Design review of a minibinder against bacterial riboflavin kinase

The target was a bacterial riboflavin kinase, with this sequence: MSELLTGKVQAGFGKASHWLNLFNVAYSEKLGISVFPGSLNIALDQVFDWFDARYEAHRIWFGREEYCGERDILLLPCELVSLDHRRAFLWTPTTAARDRRDPWVVEVVSDVNLRDQFGLQDGDVVEIRVSTSGIQR

The starting binder had this sequence: SLEALLKAREQQTFNDLMVKALKAAKKSGEQPQGLYDFYEAVAEGDNSVAELREAVAKARAFLRSHGVDPDAN

In silico complex, binder last:
Amino acid sequence: MSELLTGKVQAGFGKASHWLNLFNVAYSEKLGISVFPGSLNIALDQVFDWFDARYEAHRIWFGREEYCGERDILLLPCELVSLDHRRAFLWTPTTAARDRRDPWVVEVVSDVNLRDQFGLQDGDVVEIRVSTSGIQR
Amino acid sequence: SLEALLKAREQQTFNDLMVKALKAAKKSGEQPQGLYDFYEAVAEGDNSVAELREAVAKARAFLRSHGVDPDAN
Repeated sequence: MSELLTGKVQAGFGKASHWLNLFNVAYSEKLGISVFPGSLNIALDQVFDWFDARYEAHRIWFGREEYCGERDILLLPCELVSLDHRRAFLWTPTTAARDRRDPWVVEVVSDVNLRDQFGLQDGDVVEIRVSTSGIQR
Repeated sequence: SLEALLKAREQQTFNDLMVKALKAAKKSGEQPQGLYDFYEAVAEGDNSVAELREAVAKARAFLRSHGVDPDAN
């Protein structure tokens, strides 16, 4: 099962980019792709709740002890439907997810520079499919 | 300009030292506390030459405290 999210490419610096650069080997090993050291900000047309029960089985927890980092990271696998169904991951520090700062902005991590690969400009519409599960007993 | 070239040089030096610092931290189990704050600040790009030199000095001190010569290739 899956959920379709729609948003627009947001101008500005992806907060994940610096950390994807420093911890590139660890992220690439954790996610099973050669991670591009940059992230893309997407302003969704709806509030995104990282802790929605439907995402529970799909959440990837990347504890700071796993990569010698400073923050615990939460990721969700996704597919960039409007970008040739590119495999990607949504990224956040767990504290930012809990505090719900900018709850309609998500950062997207992939194996390519998404802006360059797909010629994206600020304001371009992006469709993101996130894997979901029904509540299991 | 000369200032821009000096900033670029110091910035690259700090980034190279951070890679070494992370390797040393993984080996020792000691987090490079404080260096992550400098790394974030340097990456955001609005730093004086003096601030960049301070970041470089901090990274060098961390490496030396872990038995790593920061100037070795």

All structures and effects described here were computed, and none was confirmed by experiment.

The first mutant carried D37F. In the starting design, which served as the initial template, D37 on binder helix 2 lay close to the like charge of target E70. Predicted binding was greatly reduced, and the binder could not be placed reliably. Removing a repulsion might have been expected to help, but a bulky, nonpolar ring may have been poorly suited to a position beside an acidic loop residue.

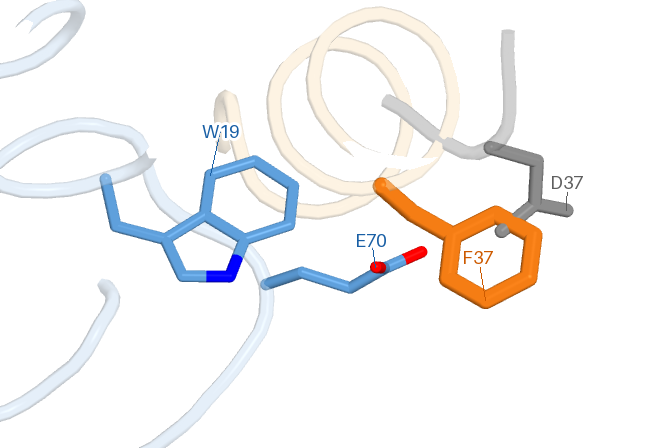
D37F is laid onto the template pose near target W19 and E70, with the old side chain in gray, the new one in orange and target residues in blue. The close-ups each come from a single predicted structure, whose polar contacts are dashed; a bond that most other predictions lack is treated as absent in the text.

The next mutant combined L22R+Q33H+Y36F. Binder L22, on helix 1, rested against target F23. On helix 2, Q33 grazed target E70, while Y36 lay against target W19, G69 and E70 and hydrogen-bonded to the backbone of C68. The combination was predicted to destabilize the complex severely, and no dependable pose emerged. A charged arginine was a plausible mismatch for the nonpolar F23 ring, although this mutant did not separate the replacements.

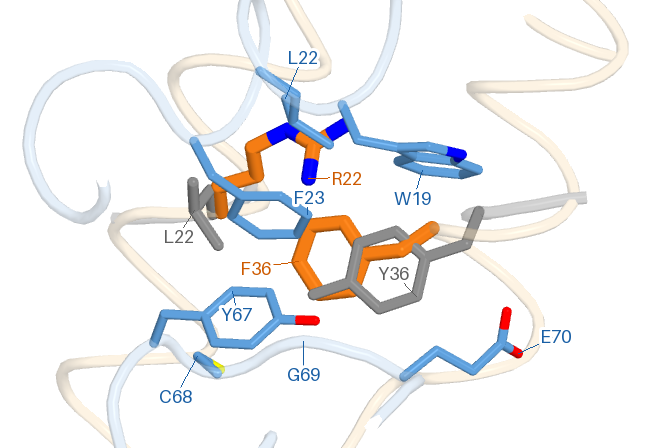
Y36F and L22R are laid onto the template pose near target W19, F23 and the Y67 to E70 stretch.

In A25I+Q31R+Y36I, neither A25 on binder helix 1 nor Q31 in the following loop had a steady contact, whereas Y36 spanned target W19 and the C68 to E70 loop. Predicted binding fell sharply, leaving the binder's position uncertain. Isoleucine probably could not cover the same surface as a flat ring, but the other replacements may also have disturbed the binder's fold.

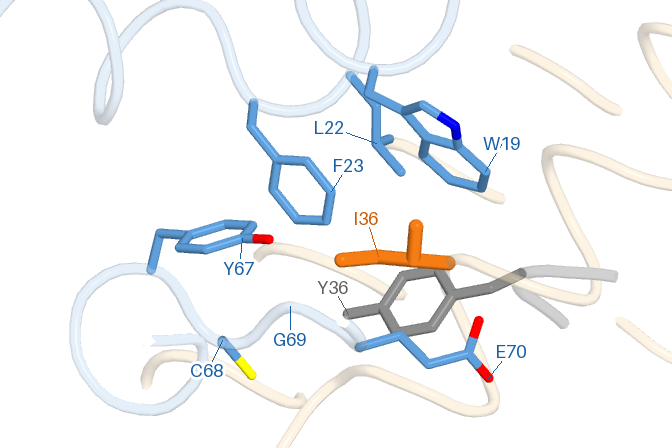
Y36I is laid onto the template pose near target W19, F23 and residues Y67 to E70.

A25W+Y36E+Y39W changed the noncontacting A25 and both interface tyrosines of binder helix 2. Y36 met target W19 and the loop, and Y39 lay against target H18, W19 and L22 with a hydrogen bond to the H18 backbone. A large destabilization was predicted, with no trustworthy arrangement of the complex. Glutamate would have brought another negative charge toward target E70, and tryptophan could not have reproduced the hydroxyl geometry of Y39. Either was a possible cause, as was the added bulk at position 25.

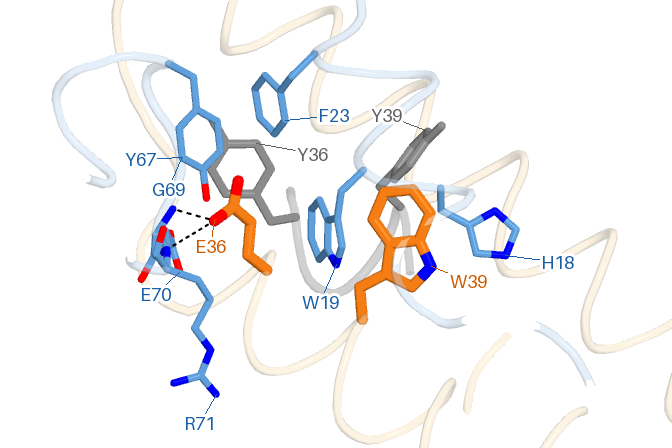
Y36E and Y39W are shown with target H18, W19, F23, G69 and E70.

Y36F was then made alone, removing the hydroxyl from the binder ring that touched target W19, G69 and E70 and hydrogen-bonded to the C68 backbone. Predicted binding was improved, and this mutant became the template. F36 kept the contacts with W19, G69 and E70 without the hydrogen bond, suggesting that the ring supplied most of what this position needed. In hindsight, the loss seen with L22R+Q33H+Y36F more likely involved the other two replacements.

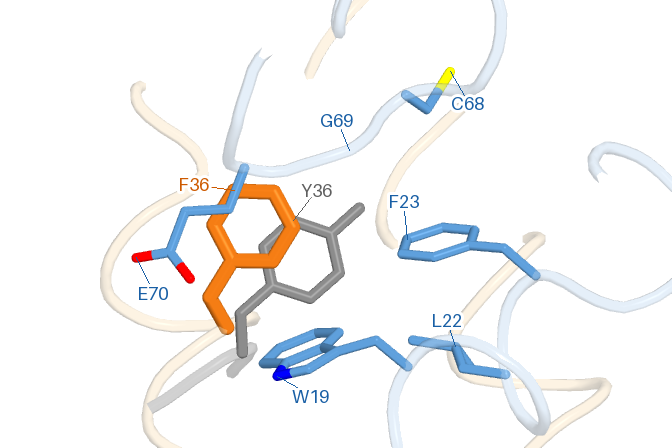
Y36F is shown with target W19, F23, C68, G69 and E70.

Q11E put a negative charge on binder helix 1, where the glutamine had no lasting contact with the target. The replacement was predicted to destabilize the complex strongly, and the pose became unreliable. The contacts did not explain this result.

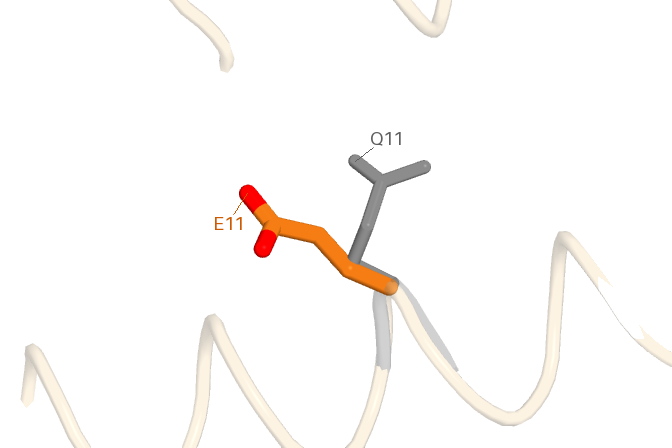
Q11E is laid onto the template pose, with no target residue close enough to be drawn.

V19L lengthened a nonpolar side chain on binder helix 1 that had touched target L22. Predicted binding improved greatly, and the template now carried V19L+Y36F. L19 lay against target F23, the ring also contacted by binder L22. The longer side chain probably reached a better nonpolar partner, and leucine's greater preference for helices may have helped too.

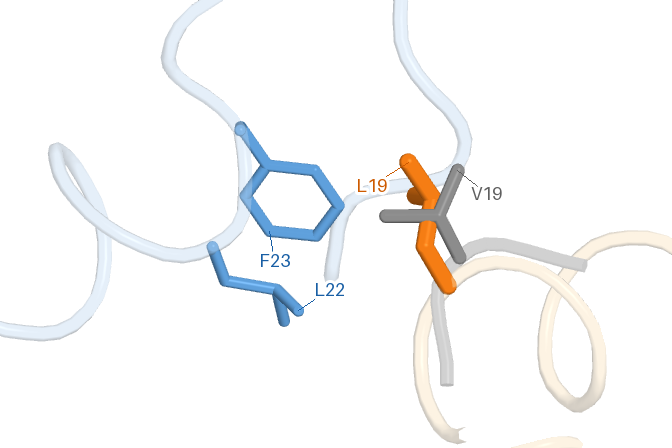
V19L is shown with target L22 and F23.

E40Q neutralized a glutamate on binder helix 2 that rested against target W19. The result was a large reduction in predicted binding, with no reliable placement of the binder. Since glutamine has nearly the same shape, the charge seemed to matter, although E40 had no salt bridge to the target that would account for it.

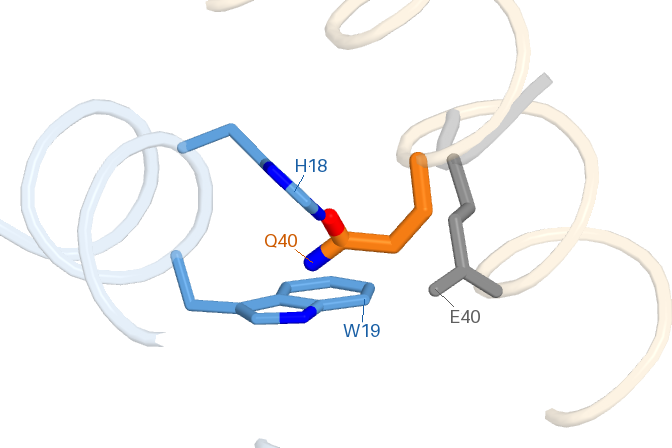
E40Q is laid onto the template pose beside target H18 and W19.

Q11E+L19V+G45K altered binder L19, which contacted target F23, along with Q11 and the loop residue G45, neither of which steadily touched the target. This mutant was predicted to be far less stable as a complex. V19 returned to target L22, binder N15 also settled against that leucine, and E11 and K45 made no steady contacts. Giving up F23 was a likely cost, but Q11E had already been unfavorable alone, so the loss could not be assigned to one replacement.

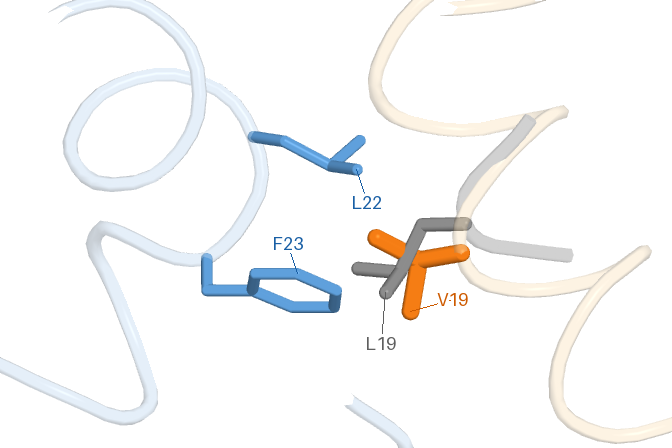
L19V is shown with target L22 and F23.

In K23F+F36H+E44Q, binder K23 on helix 1 had only brushed target C68. On helix 2, F36 had covered target W19, G69 and E70, and E44 had touched target H18. Predicted binding dropped steeply, and no dependable pose was obtained. The smaller, more polar histidine may have been a poor substitute for a six-membered ring at position 36, though its effect was not isolated.

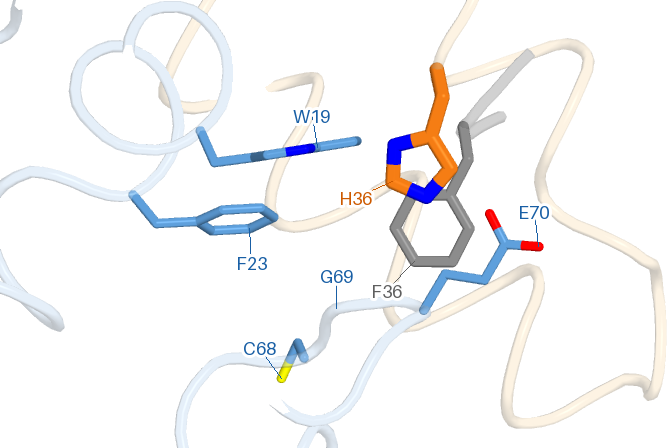
F36H is shown with target W19, F23, C68, G69 and E70.

L6E+N15V+F36Y changed two residues on binder helix 1 and restored the tyrosine on helix 2. L6 had no steady contact, N15 lightly touched target N21 and L22, and F36 lay against target W19, G69 and E70. Together, the replacements were predicted to stabilize the complex, and all were carried into the template alongside V19L. V15 sat more fully against N21 and L22, while E6 made no steady contact. Y36 kept the ring contacts and hydrogen-bonded to the backbones of C68 and G69. Valine plausibly suited the target leucine better than asparagine had, but no replacement could be credited individually. Because removing the same hydroxyl had helped earlier, its value may have depended on the surrounding sequence.

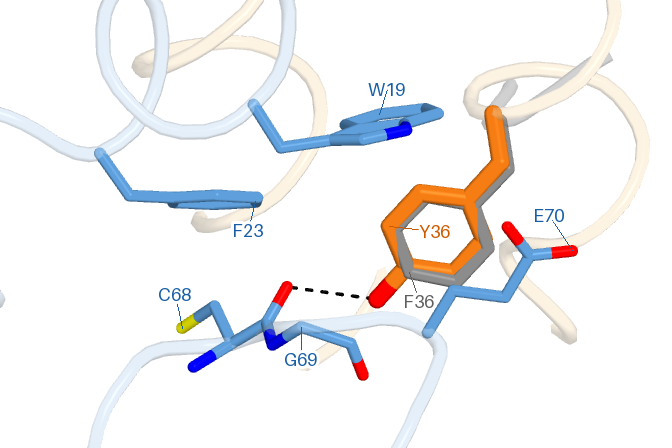
F36Y is shown with target W19, F23, C68, G69 and E70.

A43Q placed a longer, polar side chain on binder helix 2, where alanine had sat against target H18. Predicted binding was much reduced. Q43 still touched H18, and binder L22 gained a contact with target L22. The methyl group may have allowed a close approach to the histidine that glutamine could not match.

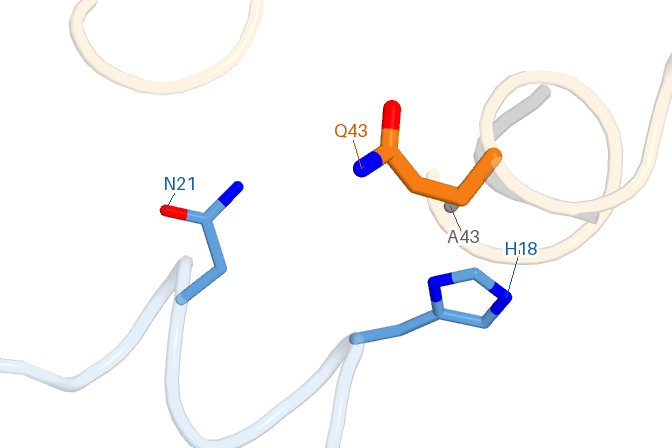
A43Q is shown with target H18 and N21.

E40Q was made again on the updated template, where binder E40 still leaned on target W19. It reduced predicted binding, though less drastically than before. This time the pose held, and Q40 kept the W19 contact. Glutamate was thus preferred in both backgrounds, perhaps for an electrostatic reason that direct contacts did not reveal.

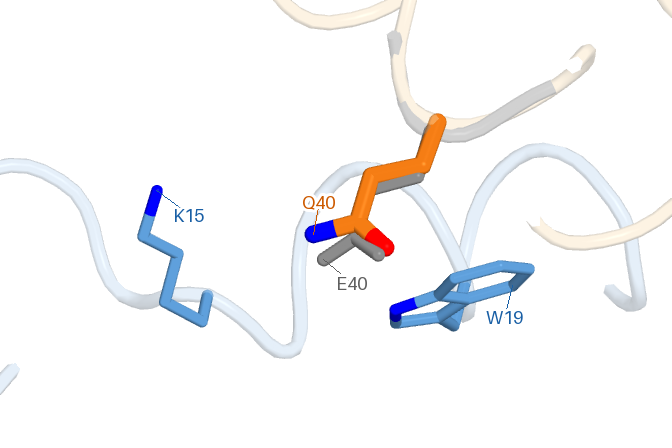
E40Q is shown with target K15 and W19.

A43T introduced a small, branched side chain in place of the binder alanine adjoining target H18. The complex was predicted to be destabilized. T43 made only a glancing contact with H18, so the branch may have hindered close packing. Threonine is also less favorable than alanine within a helix.

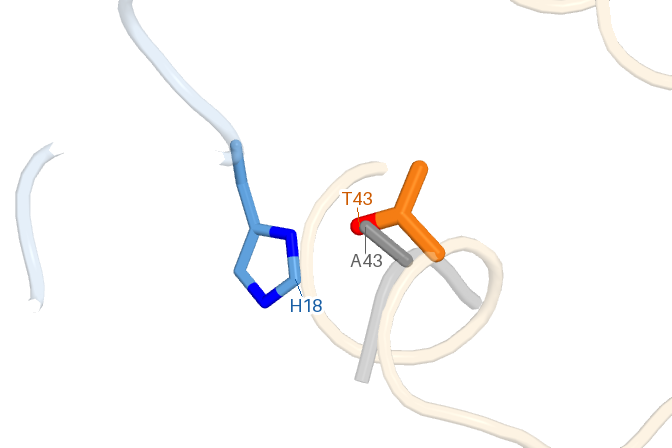
A43T is shown with target H18.

K26R+E40Q+E44D made three chemically conservative replacements. Binder K26 on helix 1 had touched target C68, while E40 and E44 had touched target W19 and H18, respectively. Predicted binding was greatly reduced. The binder moved to a different pose, in which none of the new side chains held a steady contact. E40Q was already unfavorable alone, and changing the shape or reach of the other two may have further loosened the original arrangement.

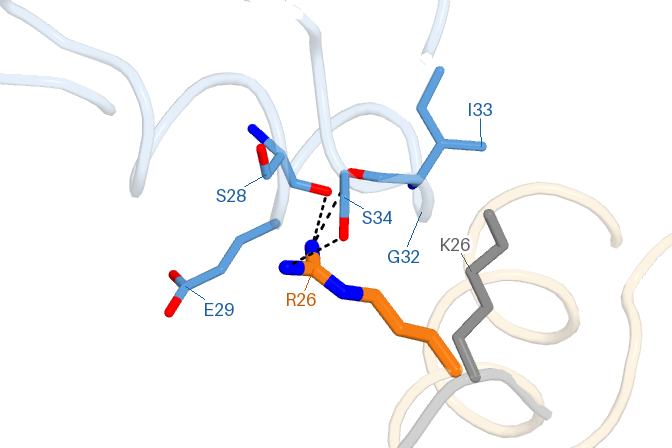
K26R is shown with the old binder laid onto the new pose, near target S28, E29, G32, I33 and S34.

A43Y replaced the binder methyl group facing target H18 with an aromatic ring. The replacement was predicted to destabilize the complex. Y43 touched both H18 and N21 of the target, and binder E40 gained a contact and a hydrogen bond with H18, but binder E44 lost its contact there. The new interactions apparently did not compensate for the rearrangement around the histidine. Alanine had outperformed glutamine, threonine and tyrosine, although the penalty did not simply follow size.

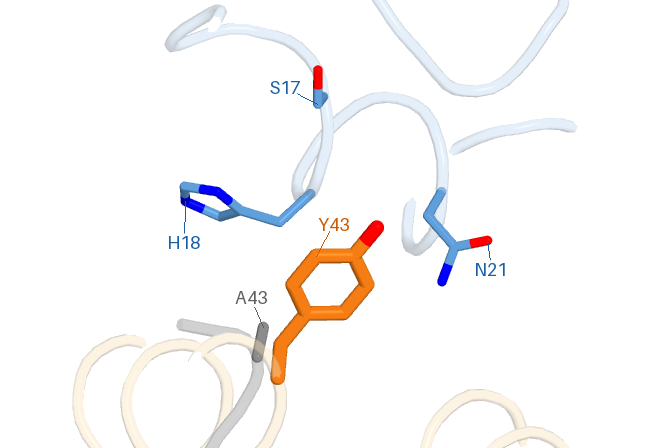
A43Y is shown with target S17, H18 and N21.

V15S+Y39S+A43L changed binder V15, which lay against target N21 and L22, and A43, which adjoined target H18. It also removed the Y39 ring that touched target H18, W19 and L22 and hydrogen-bonded to the H18 backbone. A large drop in predicted binding followed, and the pose shifted. S15 touched target F13 and hydrogen-bonded to H18, S39 retained only an H18 contact, and L43 met F13 and H18. Binder A8, Q11 and L19 reached target G12, F13 and H18, respectively. Meanwhile, binder L19 and L22 left target F23, and Y36 left target W19. The serines probably offered too little nonpolar surface to hold the original pose, though A43L may have contributed.

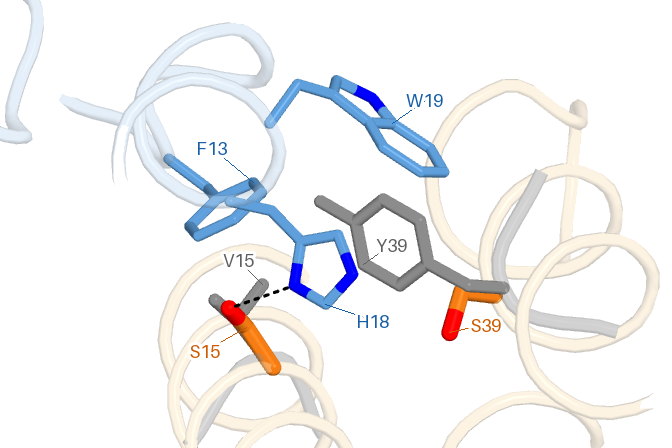
Y39S and V15S are shown with the old binder laid onto the new pose, near target F13, H18 and W19.

The best design was the template established by L6E+N15V+F36Y. With tyrosine restored at position 36, it differed from the start by L6E+N15V+V19L. Its predicted binding was greatly improved over the starting design, and its interface was modelled with confidence.

The final binder had this sequence: SLEALEKAREQQTFVDLMLKALKAAKKSGEQPQGLYDFYEAVAEGDNSVAELREAVAKARAFLRSHGVDPDAN

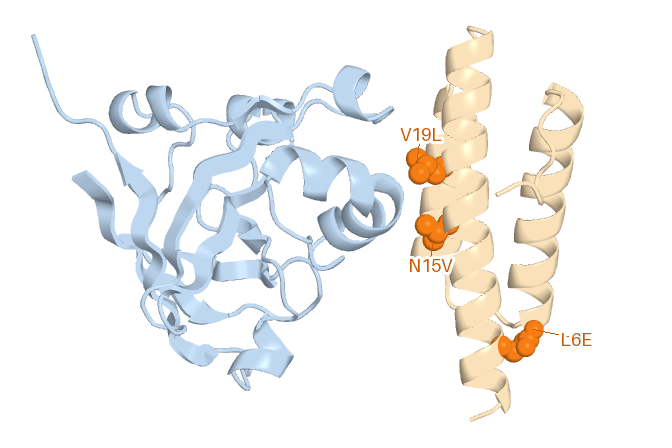
The whole final complex is shown with the target in pale blue, the binder in pale orange and the side chains that differ from the start as orange spheres.

The predictions favored a binder that covered the target's helical patch of H18, W19, N21, L22 and F23 while reaching the C68 to E70 loop. On binder helix 1, this meant nonpolar side chains: valine at 15 against target N21 and L22, and leucines at 19 and 22 against target F23. Leucine at 19 was the clearest individual gain. On helix 2, the favored designs had phenylalanine or tyrosine at 36 between target W19 and the loop, tyrosine at 39 against target H18, W19 and L22, glutamate at 40 beside target W19, and alanine at 43 against target H18. Binder K26 against target C68, Q33 hydrogen-bonded to target E70, and E44 against target H18 completed the interface, though none was varied alone.

The predictions disfavored enlarging binder A43, neutralizing E40, placing glutamate at 11, and exchanging D37 for phenylalanine despite its proximity to target E70. Mutants with arginine at 22, isoleucine, glutamate or histidine at 36, or tryptophan or serine at 39 also fared poorly, but only in combinations, so those warnings were less certain. Overall, the predictions favored better-fitting nonpolar side chains on helix 1, with the aromatic rings and the small alanine of helix 2 kept in place.